Q: What chemical problem does this site on the Clp protease adaptor ClpS, from the Bacteroidota/Chlorobiota group, pose for a nanobody?

A: Its helices and an acidic loop mix aromatic rings with histidines and charged side chains. A binder has to cover the greasy parts without leaving buried polar groups unpartnered.

Q: The target sequence is: MTQANKPASTEETLELEDVETSASEPWRVILYNDEDHTFEEVIAQLIKAIQCTREKASQLTFEVHHHGSAVVYEGEFDKALRVKAILEEIDLITEIKG

The starting nanobody is: EVQLVESGGGLVQPGGSLRLSCAASGRVSFDRYAAWYRQAPGKGRELVAGIDSAGSKFYADSVKGRFTISRDNAKNTLYLQMNSLRPEDTAVYYCVALQPPDSSGYVYLGTTIGYWGQGTLVTVSS

Predicted structure:
């Protein structure tokens, strides 16, 4: 019985398909431009929200200024919610997209 | 009236170096927020490097380790040292300065008007 270990290949195929189906795109937090905040306020709040360096926060702030918006976080939904909440503590305009 | 003037562009071989300068005049200065952008043919303008008001520097991933931004307040000049140049660095390079819109001295996210230079062409080709 050289094929006594023929497991249901259908089950292995389904398991692989389930793994592929469970893979998801990262959640994105988008920060939008506004006319009420200074660069320094935005830089400070970004450091607080995403625990990044000042260099990264400044880069993102420049991008929001120049492009009107920037993706400031990509990752898990729970952390995206926390990032959004922290940014909105000072009334920054944000959105989560999947 | 032109308030920012870029210079130092030109033709250089891959692996070479160039130093770009941007001289400011009039009311324009580089003491707050300043940056270099570039635009390759058929593409949008992209941020290359910047300096914030605290002197913190940042770089696009594509140029980290090869490019260095700096400023000299005494000469009112912004610089970009570009080393290990690649054909993909071919673009028109622009400097920008962000100025406070009023006497508060603050640069605002949405209402601050930036000043741009005319651009200097950098061509990296063998």
């Amino acid at each position: 019985m050289t094929q006594a270990n023929k497991p249901a290949s259908t089950e292995e195929t389904l398991e692989l398909e389930d793994v592929e189906t469970s893979a998801s795109e990262p959640w994105r937090v988008i920060l939008y431009n506004d006319e009420d905040h200074t660069f320094e306020e935005v830089i400070a709040q970004l450091i607080k929200a995403i625990q990044c360096t000042r260099e990264k926060a400044s880069q993102l702030t420049f991008e929001v200024h120049h492009h009107g918006s920037a993706v400031v976080y990509e990752g898990e939904f729970d952390k995206a919610l926390r990032v959004k909440a922290i940014l909105e503590e000072i009334d920054l305009i944000t959105e989560i997209k999947g | 009236e032109v308030q920012l003037v870029e210079s130092g562009g030109g033709l250089v071989q891959p692996g070479g170096s160039l130093r770009l300068s941007c001289a400011a005049s009039g009311r324009v200065s580089f003491d707050r927020y300043a940056a270099w952008y570039r635009q390759a043919p058929g593409k949008g303008r992209e941020l290359v490097a910047g300096i914030d008001s605290a002197g913190s520097k940042f770089y696009a991933d594509s140029v980290k380790g090869r490019f260095t931004i700096s400023r000299d307040n005494a000469k009112n000049t912004l610089y970009l040292q570009m080393n290990s140049l690649r054909p993909e660095d071919t673009a028109v390079y622009y400097c920008v300065a962000l100025q406070p819109p009023d006497s508060s001295g603050y640069v605002y996210l949405g209402t601050t008007i930036g000043y741009w230079g005319q651009g200097t062409l950098v061509t990296v080709s063998s």

How do they fit together?

A: The structures and binding effects are all predictions, and may be mistaken. Numbering runs sequentially along each chain, with no antibody scheme. The binder's CDR3 follows the target loop from Asn33 to Thr38 and reaches Phe39 and His65. CDR1 meets target Phe39, Glu40 and Phe62, while CDR2 lies along the helix bearing Arg54. Each step is compared with the parent, the best design so far.

Q: What does G114D in CDR3 do?

A: Predicted affinity rises, and this becomes the parent. Glycine has no stable contact, whereas aspartate rests against target His65 and hydrogen-bonds to it and His66. A carboxylate suits histidine donors, which probably explains the gain.

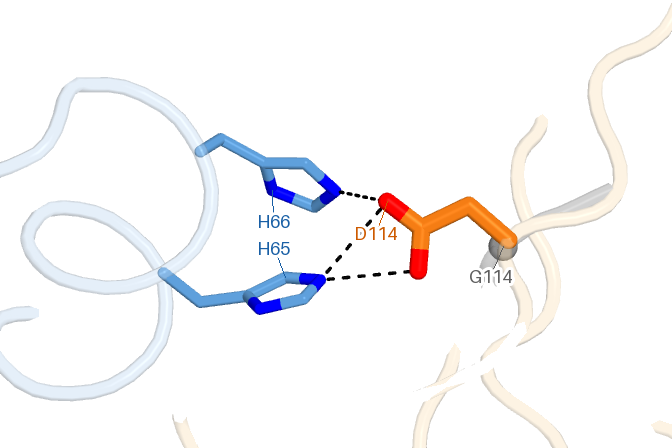
G114D beside target His65 and His66, with the old side chain gray, the new one orange and target residues blue. Only one of the repeated predictions is pictured each time, with dashes for its possible hydrogen bonds; a bond that most other predictions lack is treated as absent in the text.

Q: And D114I at the same position?

A: Computed binding goes down sharply, so Asp114 stays. Isoleucine still touches target His65 but cannot make the hydrogen bonds, suggesting that polar pairing matters more here than filling space.

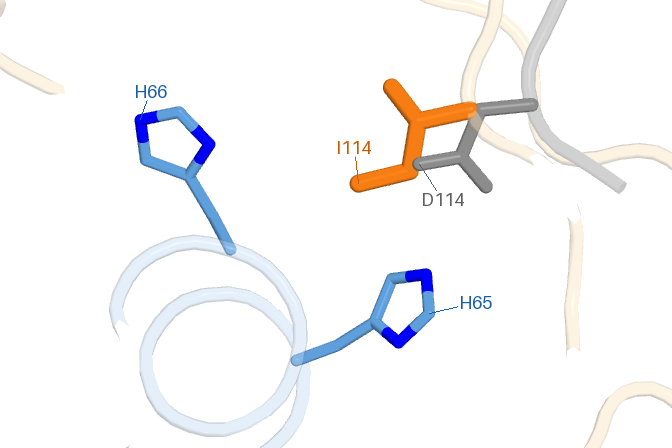
D114I with target His65 and His66.

Q: What about L109I, also in CDR3?

A: Predicted affinity hardly moves, and the parent keeps leucine. Isoleucine trades contact with target Val64 for Asp34, His37 and Phe39. The backbone bond to target His37 survives, but the one to His65 goes, as does that between binder Gly110 and target Asp34. Gains and losses may cancel.

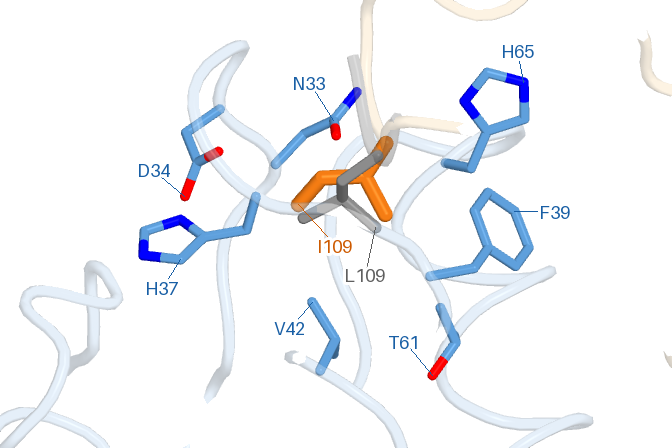
L109I among target Asn33, Asp34, His37, Phe39, Val42 and His65.

Q: How does nearby T112A fare?

A: It is superior by the score and is carried forward. Threonine lies against target His65, while alanine only grazes it. The contacts do not explain the gain.

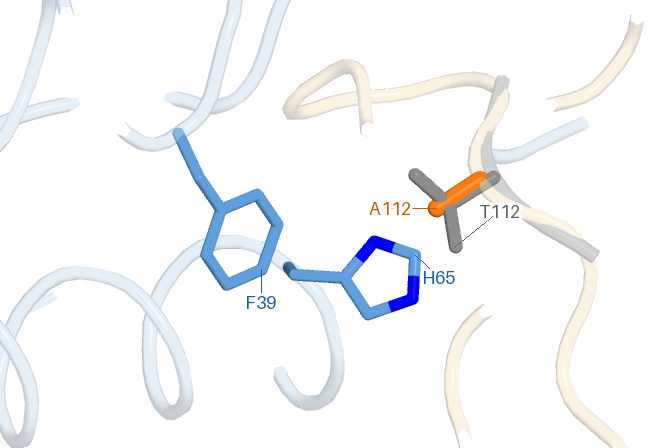
T112A with target Phe39 and His65.

Q: What happens with L98I/Y106R/L109I, all in CDR3?

A: The combination is predicted to improve binding and becomes the parent. Binder Ile98 retains target Phe39, Phe62 and His65 and adds His66. Binder Arg106 lies on target Thr38, as tyrosine does, and adds a salt bridge to Glu41. Binder Ile109 shifts its side-chain contacts from target Val64 and His65 to Asp34 and Phe39.

Elsewhere, binder Tyr108 gains target Asp36, while binder Ala54 and Trp116 lose target Arg54 and His66, respectively. A positive charge suits this acidic surface, but no single substitution can take the credit.

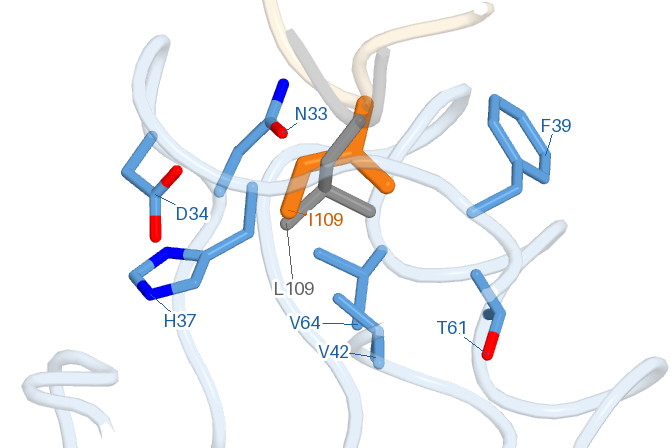
L109I among target Asn33, Asp34, His37, Phe39, Val42 and Val64.

Q: What does F58R do in CDR2?

A: Predicted affinity falls steeply, and the parent stands. Binder Phe58 covers target Glu55, Ser58, Gln59 and Phe62; arginine keeps only Glu55 and Phe62. Binder Ala35 also loses target Phe62, and binder Asp52 leaves target Ser58 and sits near the like charge of Glu40. The flat ring seems to seat this whole region against the helix.

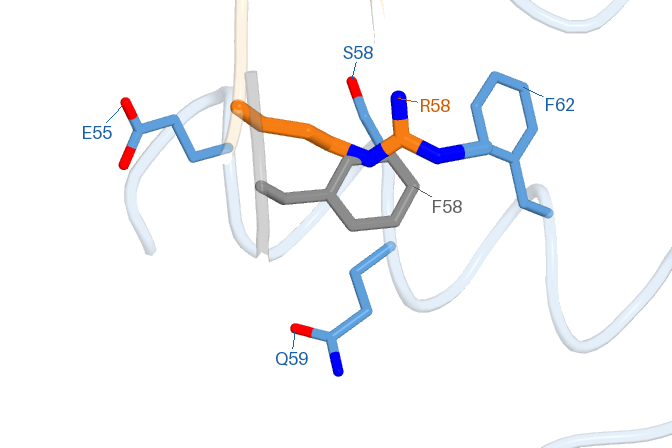
F58R with target Glu55, Ser58, Gln59 and Phe62.

Q: And I98D in CDR3?

A: It is expected to hurt badly and is dropped. Aspartate hydrogen-bonds to target His66 but gives up isoleucine's packing against Phe39, Phe62, His65 and His66. Binder Asp114 loses its own bond to that histidine. Burying a charge beside aromatic rings probably costs more than the new bond repays.

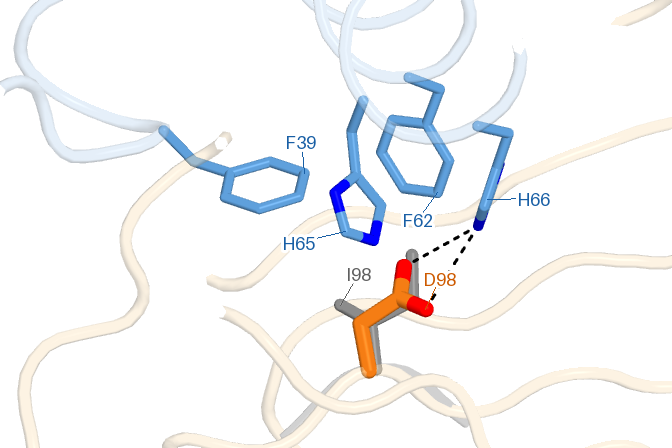
I98D with target Phe39, Phe62, His65 and His66.

Q: How about S53H in CDR2?

A: Computed binding is essentially unchanged, so serine stays. Its hydrogen bond to target Glu40 gives way to a glancing histidine contact, which suggests that the bond contributes little.

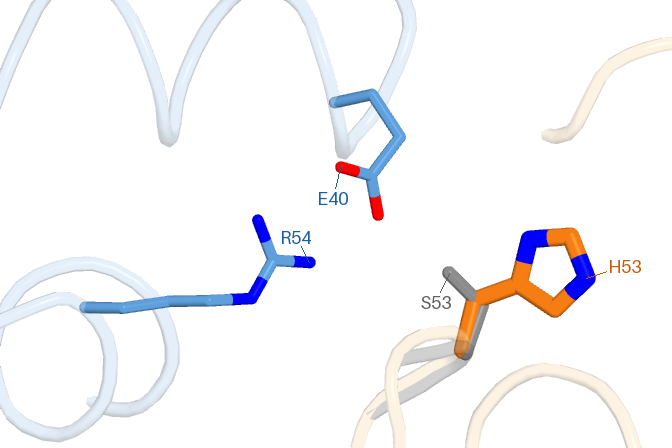
S53H near target Glu40 and Arg54.

Q: What comes of Y33W/I109Y/T111N, spanning CDR1 and CDR3?

A: This variant is far inferior by the score and is set aside. Binder Trp33 still meets target Phe39 and Phe62 but lacks tyrosine's hydrogen bond to Glu40. Binder Tyr109 reaches target Thr61 and Val64 and adds hydrogen bonds to Asp34 and the Tyr32 backbone. Binder Asn111 touches target Glu35, as threonine does, while binder Ile98 loses target His65. Crowding by larger rings or the missing Glu40 bond may be responsible, but the effects cannot be separated.

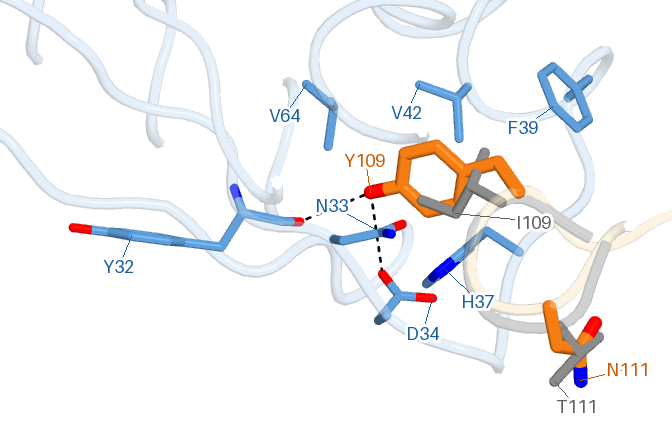
I109Y and T111N with target Tyr32, Asn33, Asp34, His37, Phe39, Val42 and Val64.

Q: What about P101S in CDR3?

A: Predicted affinity holds level, and proline is retained. Neither residue makes lasting contact with the target.

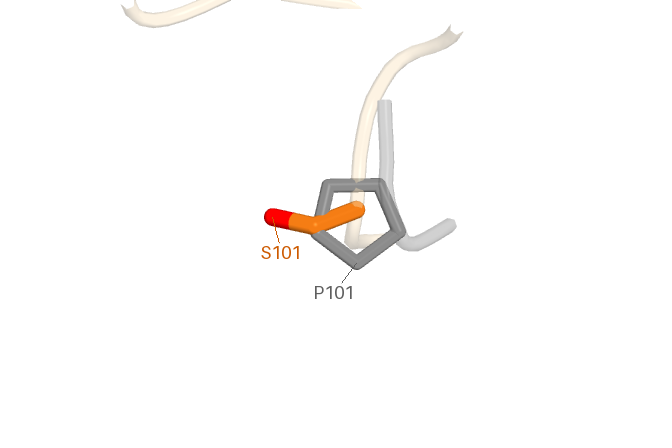
P101S, with no target residue close enough to be drawn.

Q: How does K57I/V107I/I109L compare?

A: Computed binding goes down, leaving the parent in place. Binder position 57, in CDR2, only brushes target Glu55 either way. Binder Ile107 keeps valine's packing and backbone bond with target Phe39. Binder Leu109 exchanges target Asp34 for Val64 and His65. Framework Trp116 regains target His66, and binder Ile98 loses target His65. No single cause stands out.

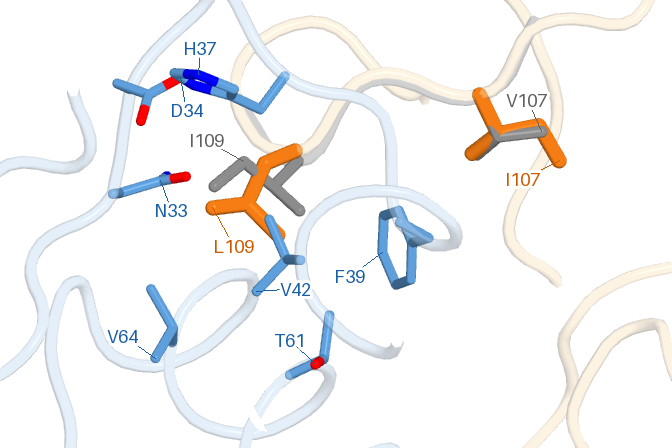
I109L and V107I with target Asn33, Asp34, His37, Phe39, Val42 and Val64.

Q: And A34S/K57I/I109L?

A: It is predicted to impair binding and is not kept. Binder positions 34, in CDR1, and 57 merely skim target Phe62 and Glu55, before and after. Binder Leu109 swaps target Asp34 for Val64, binder Gly110 loses its bond to target Asn33, and binder Trp116 regains target His66. This step and the previous one share K57I/I109L, making that pair suspect, although leucine and isoleucine at 109 are about equal in an earlier parent.

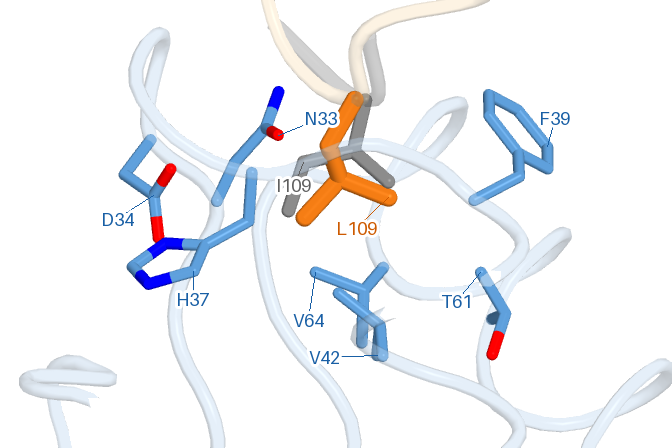
I109L with target Asn33, Asp34, His37, Phe39, Val42 and Val64.

Q: What does V107L do alone?

A: Predicted affinity falls, so valine remains. Both residues press against target Phe39 and pair with its backbone, so the contacts leave the loss unexplained. Valine's compact, beta-branched shape may better suit this stretch of CDR3.

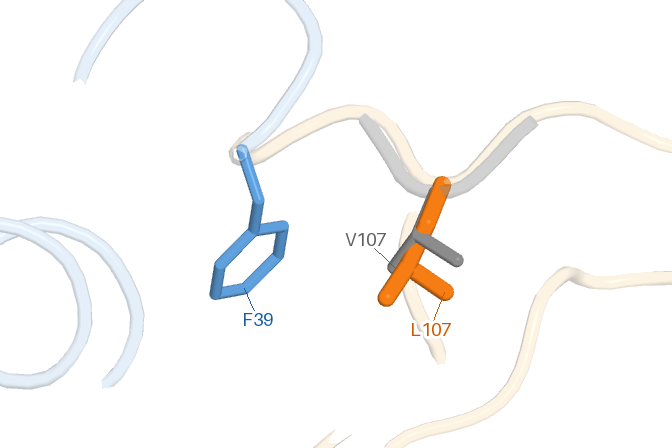
V107L beside target Phe39.

Q: What about D52W/S56A/A112Y, across CDR2 and CDR3?

A: It is expected to hurt greatly and is discarded. The variant cannot be placed reliably on the target, so its contacts are unknown. In the parent, binder Asp52 forms a salt bridge with target Arg54 and a hydrogen bond with Ser58, binder Ser56 touches target Arg54 and Glu55, and binder Ala112 grazes target Phe39 and His65. Lost charge pairing and added bulk are both plausible causes.

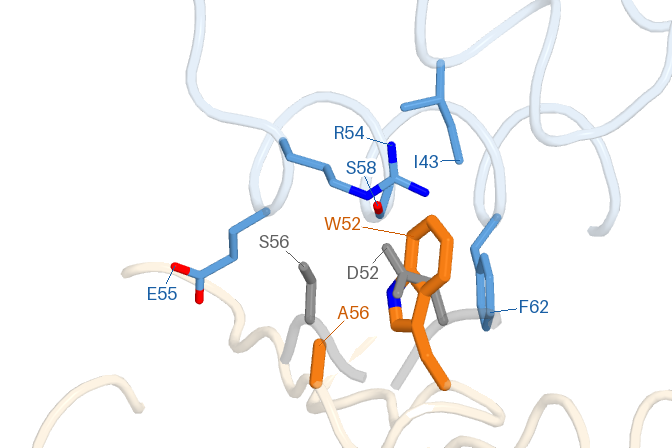
D52W and S56A with target Ile43, Arg54, Glu55, Ser58 and Phe62.

Q: How does Y59F in CDR2 fare?

A: It roughly ties by the score, and tyrosine stays. Either ring scarcely reaches target Gln59, so the hydroxyl appears dispensable.

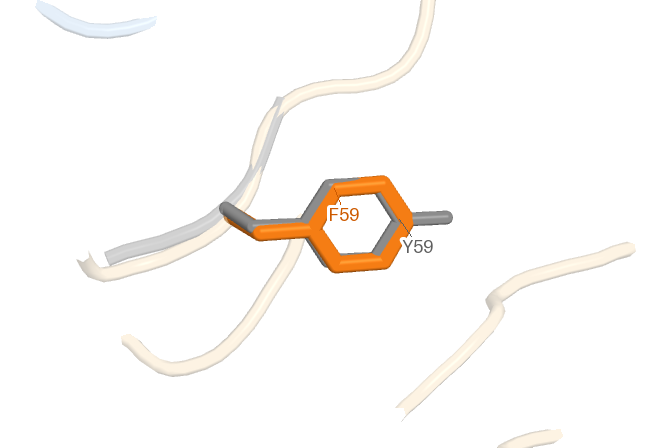
Y59F, with no target residue near enough to be drawn.

Q: And S53A?

A: Computed binding stays about the same, and the parent is kept. Alanine loses serine's hydrogen bond to target Glu40, as histidine does. Water may replace that bond at little cost.

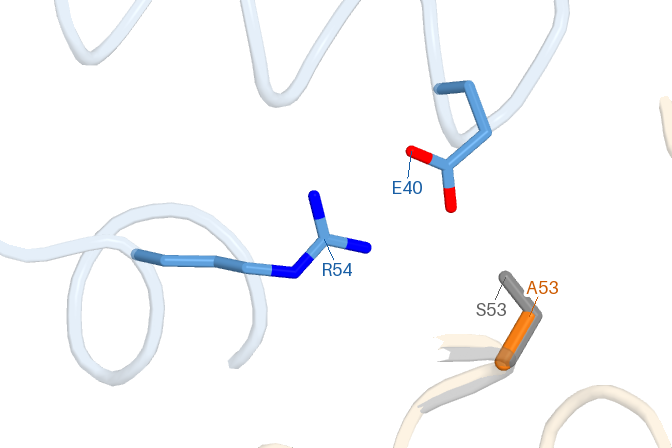
S53A near target Glu40 and Arg54.

Q: Which design is best overall?

A: The one carrying L98I/Y106R/L109I/T112A/G114D. It is far superior to the start by the score, and its interface is predicted with confidence.

Its sequence is: EVQLVESGGGLVQPGGSLRLSCAASGRVSFDRYAAWYRQAPGKGRELVAGIDSAGSKFYADSVKGRFTISRDNAKNTLYLQMNSLRPEDTAVYYCVAIQPPDSSGRVYIGTAIDYWGQGTLVTVSS

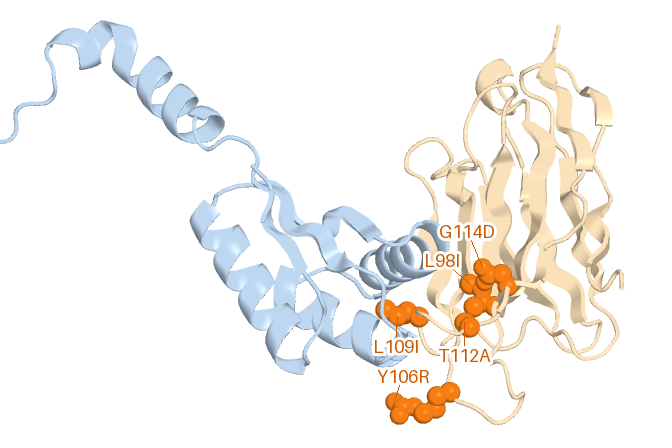
The whole final complex, with the target pale blue, the binder pale orange and side chains that differ from the start as orange spheres.

Q: What does this target want from a binder?

A: The predictions favor nonpolar cover for target Phe39 and Phe62, supplied by binder Phe58, Ile98 and Val107 along with the ring of Tyr33. Around that patch they favor polar partners, most clearly binder Asp114 for target His65 and His66. Binder Asp52 facing target Arg54 and binder Arg106 facing target Glu41 fit the pattern, though neither is varied alone. Binder residues 107, 109 and 110 hold the target loop and Phe39 through backbone bonds, with an aliphatic side chain at 109 and a small one nearby at 112.

Binder positions 53, 59 and 101 tolerate the substitutions tried. The predictions argue against arginine at 58, aspartate at 98, leucine at 107, isoleucine at 114, and the combinations that put larger rings at 33 and 109 or at 52 and 112.